A nanobody on the arginine repressor: questions about its interface

The target is the arginine repressor from Planctomycetota, possibly one domain of it; proteins of this family regulate arginine metabolism genes. Its sequence: MRSRRIFCAYYSSMTPSSVKTARRDAIIELLQAEPVHNHAELAALLEARGHGVNQATLSRDLRDLGVVKGPDGYTLSGAGSPTPESSGQRLTLAVRQYLSSAVQAQNQVLLRTPPGGAQPLALALDGAGHADLLGTVAGDDTILLIAADGPGATGLLAWLEGLE
The binder is a nanobody, a single antibody domain that reaches its target mostly through three loops, CDR1, CDR2 and CDR3. The starting sequence: QVQLVESGGGLVQAEGSLRLSCLVSGDTFDYYGIGWYRQAPGKQREFVARIYVNGETKYADSVRGRFTISKDNSKKTLYLQMGSLQPEDTAVYYCRLDYSTGYWGQGTQVTVSS

Residues are numbered straight along each chain as shown, not by an antibody scheme. Everything here is computed: the structures are models, and each effect on binding comes from a calculated judgment of the interface, not from an experiment. Whether any of these designs binds in reality is unknown.

What does the site look like? It combines helical surface, around target Pro84 to Gln89 and Gly155 to Leu163, with loops around Tyr10, Pro82 and Gly129 to Asp132. Some of it is greasy (Pro84, Ala158, Trp159, Leu163) and some is acidic (Glu85, Asp132, Glu161). In the starting model, the binder's CDR1 lies along Pro84 to Gln89, CDR2 meets the helix from Gly155 to Gly162, and CDR3 meets the loop at Gly129 to Asp132. Each mutant below is compared with the parent, the best design so far.

Q: Tyr31, in the binder's CDR1, rests against target Glu85, Gly88 and Gln89, and its backbone hydrogen-bonds to Trp159. Could p.Tyr31Asp boost the avidity, here simply the overall hold, of the binder for the target?

A: No, it is predicted to weaken binding, and by a large margin. The model no longer settles on a trustworthy placement, so there are no new contacts to read. Aspartate lacks the broad aromatic ring that covered the helix, which probably matters. The parent stays.

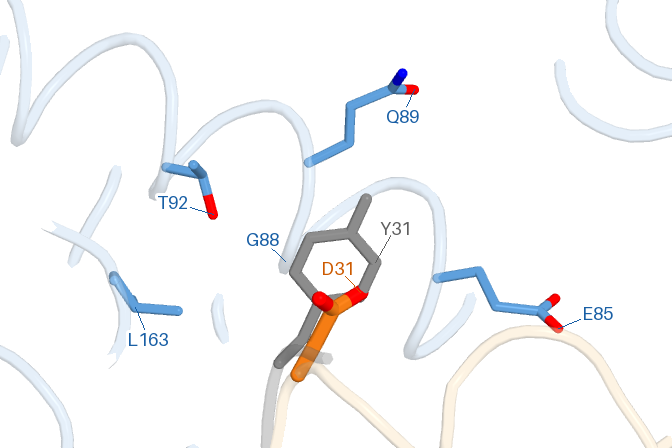
Close-up of p.Tyr31Asp, with the old side chain in gray, the new one in orange and target residues including Glu85, Gly88 and Gln89 in blue. The close-ups each come from a single predicted structure, whose polar contacts are dashed; the description keeps to bonds found in a majority of the models.

Q: Tyr52, in CDR2, lies on target Gly155 and Ala158, while Arg96, in CDR3, only grazes Ala131. I'd be much obliged if you could tell me whether p.Tyr52Ser with p.Arg96Trp improves the affinity of this binder for the target.

A: No, predicted affinity drops heavily, and the binder's position becomes uncertain. Serine is probably too small to replace tyrosine's cover, and tryptophan swaps a charged side chain for a bulky aromatic one. Either change could be at fault, and this mutant cannot separate them. The parent stays.

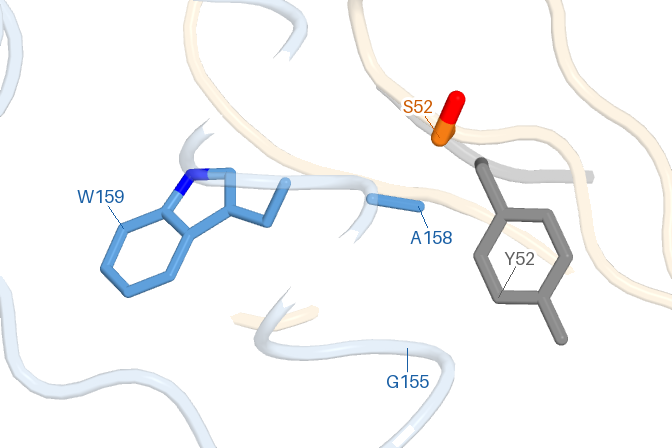
Close-up of p.Tyr52Ser near target Gly155, Ala158 and Trp159.

Q: Next to Tyr31 in CDR1 is Tyr32, which touches target Pro84, Ala128, His130 and Trp159 and whose side chain hydrogen-bonds to the backbone of Ala128. Explain how p.Tyr31Phe plus p.Tyr32Phe changes binding to the target.

A: It erodes predicted binding, plainly but not drastically. Both phenylalanines keep their predecessors' packing, and residue 31 keeps its backbone bond to Trp159. What disappears is the hydrogen bond from residue 32 to Ala128, since phenylalanine has no hydroxyl; that loss may explain the drop, though the edits came together. The parent stays.

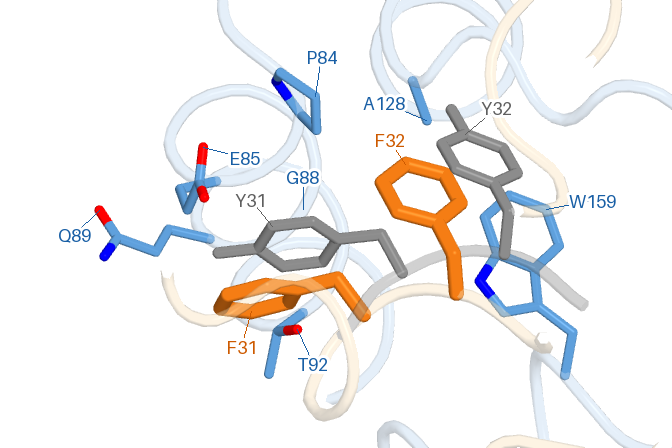
Close-up of p.Tyr31Phe and p.Tyr32Phe beside target Pro84, Glu85, Gln89, Ala128 and Trp159.

Q: Back to Arg96 in CDR3, with its light touch on target Ala131. Could p.Arg96Lys boost the avidity of the binder for the target?

A: No, predicted binding stays about level. Lysine keeps the positive charge and the same slight contact. The model also shows the binder's Arg50, in CDR2, forming a salt bridge with target Asp132, yet the overall prediction hardly moves. The parent stays.

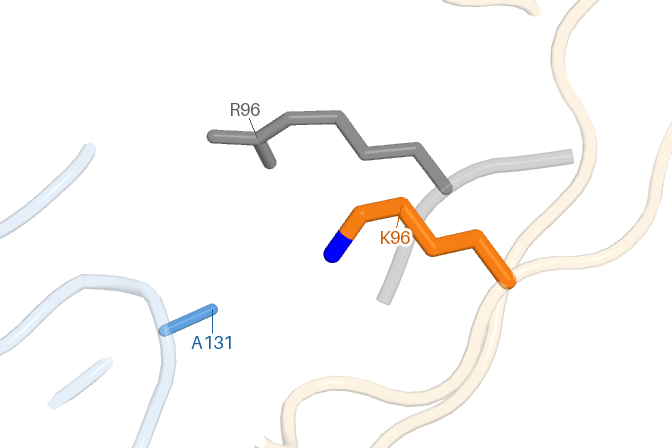
Close-up of p.Arg96Lys near target Ala131.

Q: Lys58 sits in CDR2 without any lasting contact with the target. I'd be much obliged if you could tell me whether p.Lys58His improves the affinity of this binder for the target.

A: No, predicted affinity is steady. Histidine makes no lasting contact either, which fits the small effect. The Arg50 to Asp132 salt bridge appears here too, again without visible gain, so one extra contact in a model need not mean a better design. The parent stays.

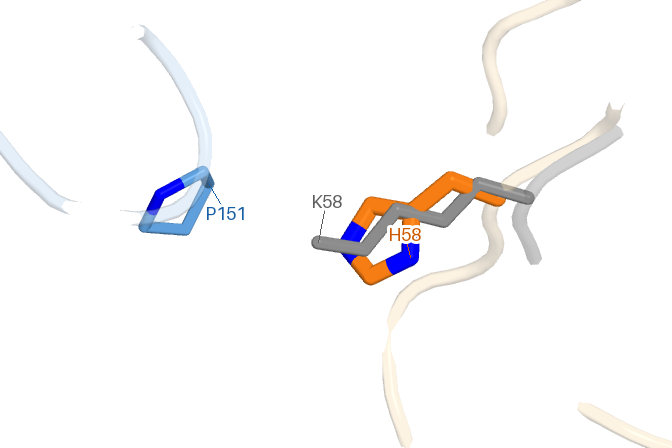
Close-up of p.Lys58His, with target Pro151 drawn.

Q: CDR2 also holds Val53, which packs against target Trp159 and Gly162, beside Tyr52 on Gly155 and Ala158. Explain how p.Tyr52Leu with p.Val53Leu changes binding to the target.

A: It boosts predicted binding, a plain gain. Leu52 keeps both of tyrosine's contacts, and Leu53 keeps valine's while also reaching Leu163. Arg50 now bridges to Asp132, and Asn54 gains a backbone-to-backbone bond with Ala158, though Tyr32 loses its packing on Ala128. The longer greasy side chain at 53 plausibly suits this greasy patch, but the two edits are not separated. This mutant becomes the parent.

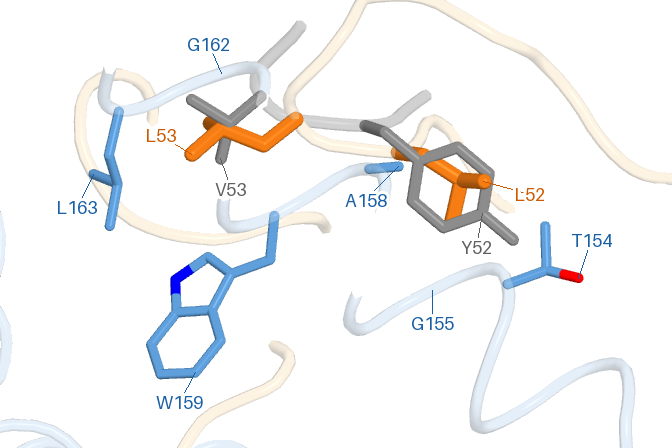
Close-up of p.Tyr52Leu and p.Val53Leu against target Gly155, Ala158, Trp159, Gly162 and Leu163.

Q: Gly102 lies in CDR3, away from any steady contact with the target. Could p.Gly102Glu boost the avidity of the binder for the target?

A: Yes, it is predicted to boost binding, again plainly. Yet glutamate makes no steady contact with the target either, so the contacts do not explain the gain. This mutant becomes the parent.

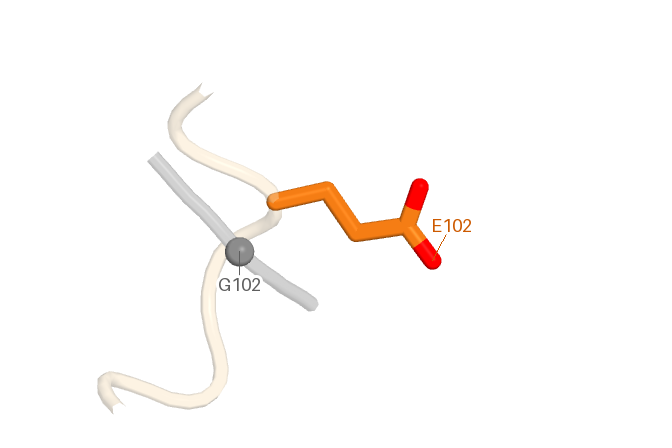
Close-up of p.Gly102Glu, where no target residue is close enough to be drawn.

Q: Tyr31 still covers target Glu85, Gly88 and Gln89. I'd be much obliged if you could tell me whether p.Tyr31Gln improves the affinity of this binder for the target.

A: No, predicted affinity drops sharply, and no dependable placement emerges. Glutamine is uncharged, so a negative charge is not needed to upset this position. Loss of the aromatic ring is an explanation that fits both glutamine and the earlier aspartate. The parent stays.

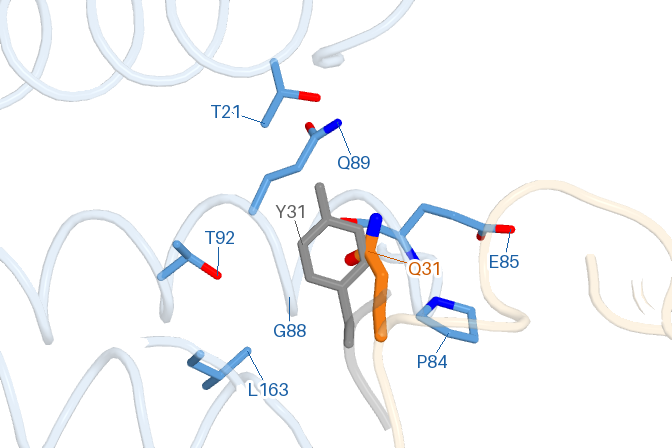
Close-up of p.Tyr31Gln near target Glu85, Gly88, Gln89 and Leu163.

Q: Asp27, at the start of CDR1, has a backbone hydrogen bond to target Glu85. Explain how p.Asp27Asn together with p.Tyr31Gln changes binding to the target.

A: It erodes predicted binding by a large margin, with the binder's placement lost once more. The glutamine edit alone already did as much, so this mutant says little about asparagine at 27, except that it does not rescue the loss. The parent stays.

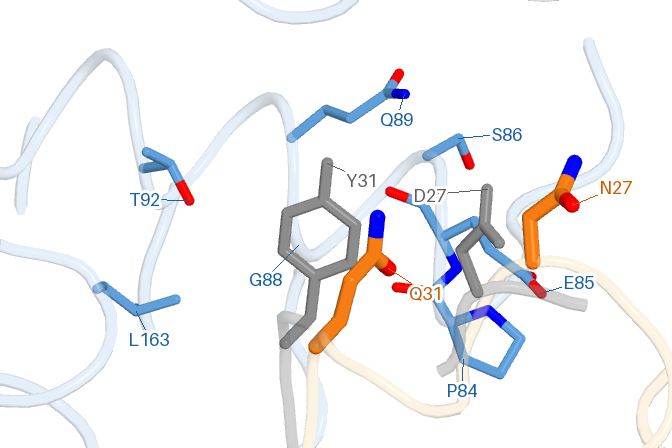
Close-up of p.Asp27Asn and p.Tyr31Gln near target Pro84, Glu85, Gly88 and Gln89.

Q: Leu53, in CDR2, now packs on target Trp159, Gly162 and Leu163; Tyr99, in CDR3, packs on Pro84, Ala128 and Gly129. Could p.Leu53Phe with p.Tyr99Leu boost the avidity of the binder for the target?

A: No, it is predicted to weaken binding severely, and the model cannot place the binder with confidence. One edit adds a ring where leucine fitted, and the other removes a ring. Either may be to blame, and the pair leaves that open. The parent stays.

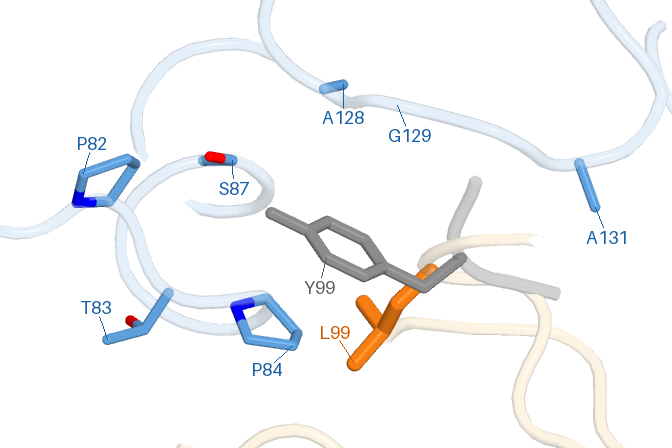
Close-up of p.Tyr99Leu near target Pro84, Ala128, Gly129 and Ala131.

Q: Arg50, in CDR2, now holds a salt bridge to target Asp132, and Tyr31 keeps its place on the helix. I'd be much obliged if you could tell me whether p.Tyr31Asn with p.Arg50His improves the affinity of this binder for the target.

A: No, predicted affinity falls steeply, without a reliable placement. Asparagine is another small polar replacement for the ring at 31, in line with the earlier failures there. Histidine may also weaken the pairing with Asp132, but its share cannot be told apart. The parent stays.

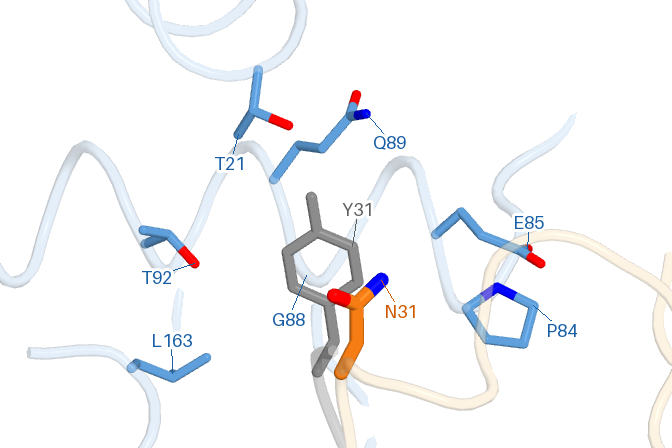
Close-up of p.Tyr31Asn near target Glu85, Gly88, Gln89 and Leu163.

Q: Asn54, in CDR2, packs on target Ala158, shares a backbone-to-backbone bond with it and hydrogen-bonds to Glu161. Explain how p.Asn54Asp changes binding to the target.

A: It erodes predicted binding, and the drop is large. Aspartate still packs on Ala158, but both hydrogen bonds are gone and its negative charge now sits near that of Glu161. Repulsion between like charges is a likely reason. The parent stays.

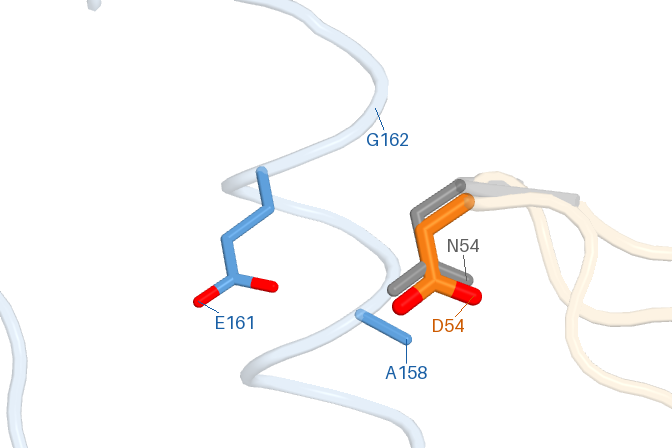
Close-up of p.Asn54Asp near target Ala158, Glu161 and Gly162.

Q: Asp27 still bonds through its backbone to target Glu85, while Ser100, in CDR3, makes only slight contact with Gly129 and Ala131. Could p.Asp27Asn with p.Ser100Asn boost the avidity of the binder for the target?

A: Yes, it is predicted to boost binding, a plain gain. Asn27 hydrogen-bonds to Glu85, and Asn100 has a backbone-to-backbone bond with Gly129. The binder also shifts, and its Asp98 no longer sits close to the like-charged Asp132. Removing a negative charge beside Glu85 may help, but the edits share the credit. This mutant becomes the parent.

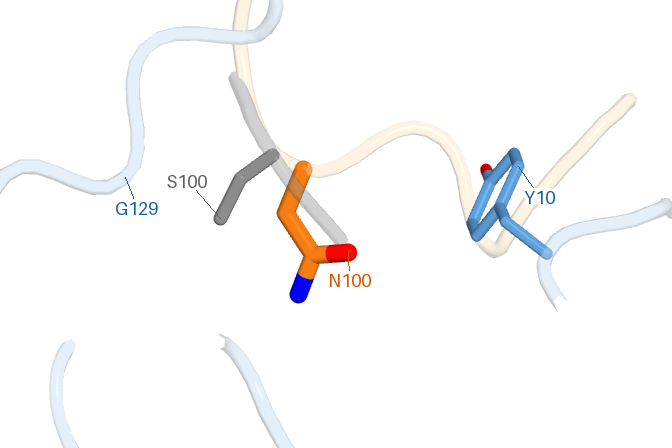
Close-up of p.Ser100Asn near target Tyr10 and Gly129.

Q: Leu53 is still in contact with target Trp159, Gly162 and Leu163. I'd be much obliged if you could tell me whether p.Leu53Val improves the affinity of this binder for the target.

A: No, predicted affinity drops by a large margin. Valine keeps Trp159 and Gly162 but loses Leu163, probably because it is shorter. The binder shifts, and contacts go elsewhere: Tyr32 with Trp159, Leu52 with Gly155, and the backbone bond of Asn54 to Ala158. The parent stays.

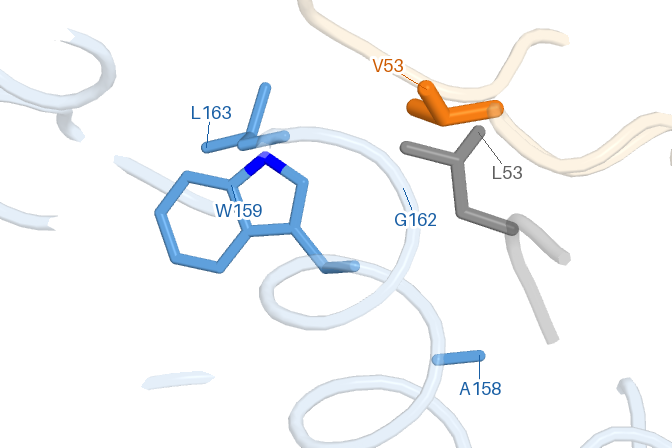
Close-up of p.Leu53Val near target Ala158, Trp159, Gly162 and Leu163.

Q: Thr28, in CDR1, lightly touches target Pro84 and Glu85, and Lys58, in CDR2, has no lasting contact. Explain how p.Thr28Ile with p.Lys58Glu changes binding to the target.

A: It erodes predicted binding heavily, and the placement is no longer dependable. The parent's sparse contacts at these two positions do not explain so large a fall, nor which edit causes it. The parent stays.

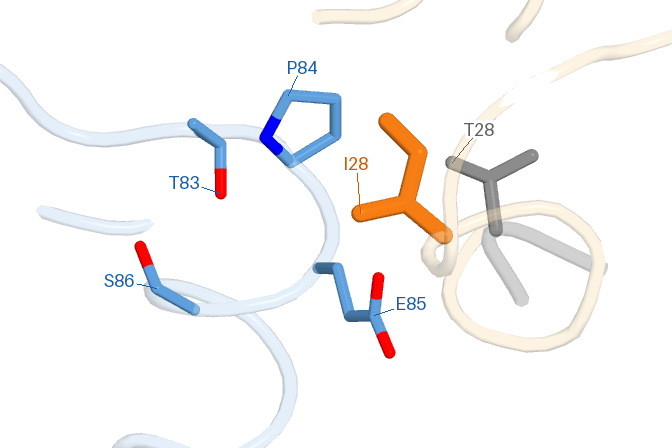
Close-up of p.Thr28Ile near target Thr83, Pro84, Glu85 and Ser86.

Q: Glu56, in CDR2, has no steady contact with the target, whereas Tyr31 has its usual ones. Could p.Tyr31Gln with p.Glu56Arg boost the avidity of the binder for the target?

A: No, it is predicted to weaken binding greatly, and the binder's position is again unresolved. Glutamine at 31 had the same result alone in an earlier parent, so the missing ring could be explanation enough. Arginine at 56 does not make up for it, and its own effect stays unknown. The parent stays.

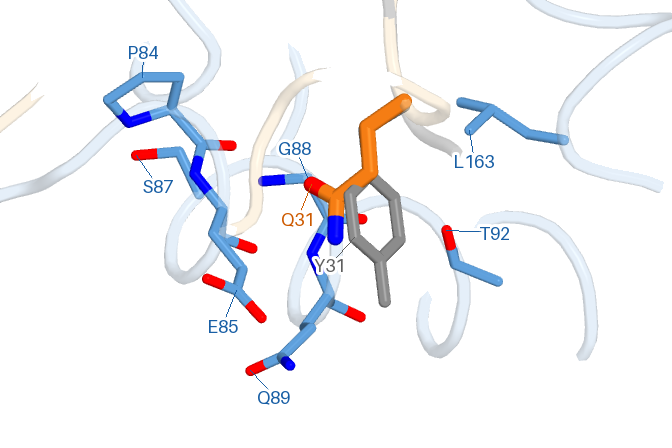
Close-up of p.Tyr31Gln near target Pro84, Glu85, Gly88 and Gln89.

Q: Tyr99, in CDR3, packs on target Pro84 and Gly129. I'd be much obliged if you could tell me whether p.Tyr99Ser improves the affinity of this binder for the target.

A: No, predicted affinity drops by a large margin. Serine merely brushes Gly129, His130 and Ala131 and loses Pro84, as expected for so small a side chain. The binder shifts, and Leu52, Asn54 and Asn100 each lose a contact. The parent stays.

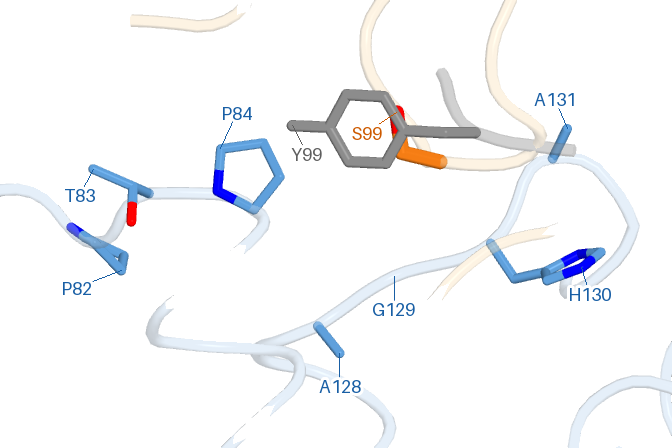
Close-up of p.Tyr99Ser near target Pro84, Gly129, His130 and Ala131.

Q: Asn27 now hydrogen-bonds to target Glu85, and Tyr99 remains on Pro84 and Gly129. Explain how p.Asn27Tyr with p.Tyr99Phe changes binding to the target.

A: It erodes predicted binding severely, leaving no convincing placement. Phenylalanine keeps the ring at 99 and loses only the hydroxyl, while tyrosine at 27 is much larger than asparagine. Either could matter, and the pair does not say which. The parent stays.

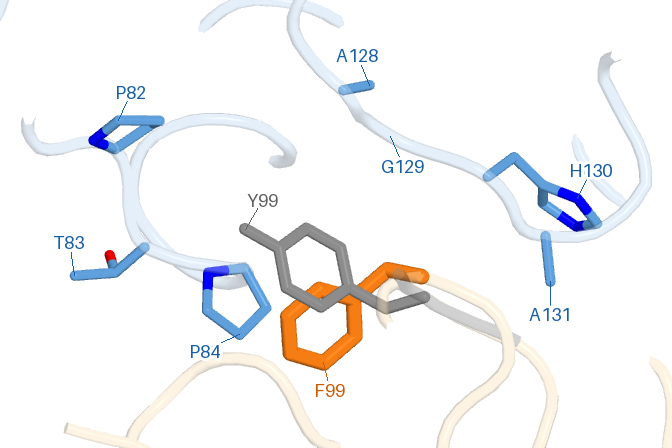
Close-up of p.Tyr99Phe near target Pro84, Gly129, His130 and Ala131.

The overall best is therefore the mutant that brought in Asn27 and Asn100, on top of Leu52, Leu53 and Glu102. It is predicted to bind far better than the starting design, with a confidently modelled interface. Its sequence: QVQLVESGGGLVQAEGSLRLSCLVSGNTFDYYGIGWYRQAPGKQREFVARILLNGETKYADSVRGRFTISKDNSKKTLYLQMGSLQPEDTAVYYCRLDYNTEYWGQGTQVTVSS

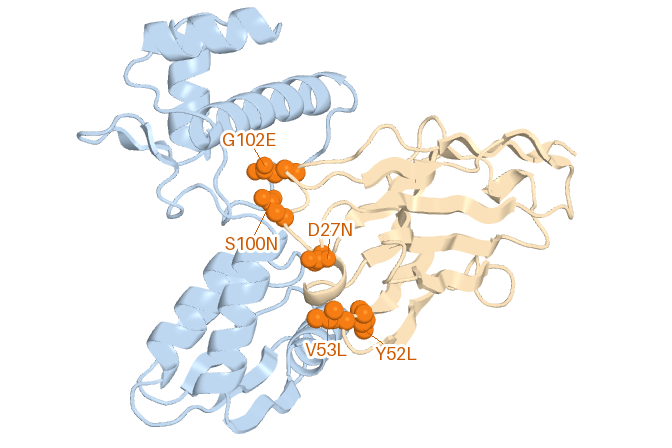
The whole final complex, with the target in pale blue, the binder in pale orange and the side chains that differ from the start as orange spheres.

So what does this target want from a binder? The predictions favor an aromatic side chain at 31, over target Glu85, Gly88 and Gln89: aspartate and glutamine each fail alone, and asparagine fails in company. Tyrosine at 32 looks worth keeping for its bond to the Ala128 backbone, though it was only tested alongside 31. Tyrosine at 99 is also favored, on Pro84 and Gly129. Serine there fails alone, while leucine and phenylalanine were tried only with other edits.

In CDR2, the predictions favor leucine at 53, long enough to reach Leu163; valine alone loses ground, and phenylalanine is doubtful. Leucine at 52 goes with the gain, but its own share is unknown. Asparagine suits 54, where aspartate meets the acidic Glu161. Arg50 pairs sensibly with Asp132, though that bridge also appeared without any gain.

Asparagines at 27 and 100 arrived together and share their credit. Glutamate at 102 helps in the prediction for reasons the contacts do not show. Lys58 and Arg96 tolerate the gentle changes to histidine and lysine. What the predictions advise against is shrinking the aromatic residues at 31 and 99, shortening Leu53, or placing a negative charge at 54.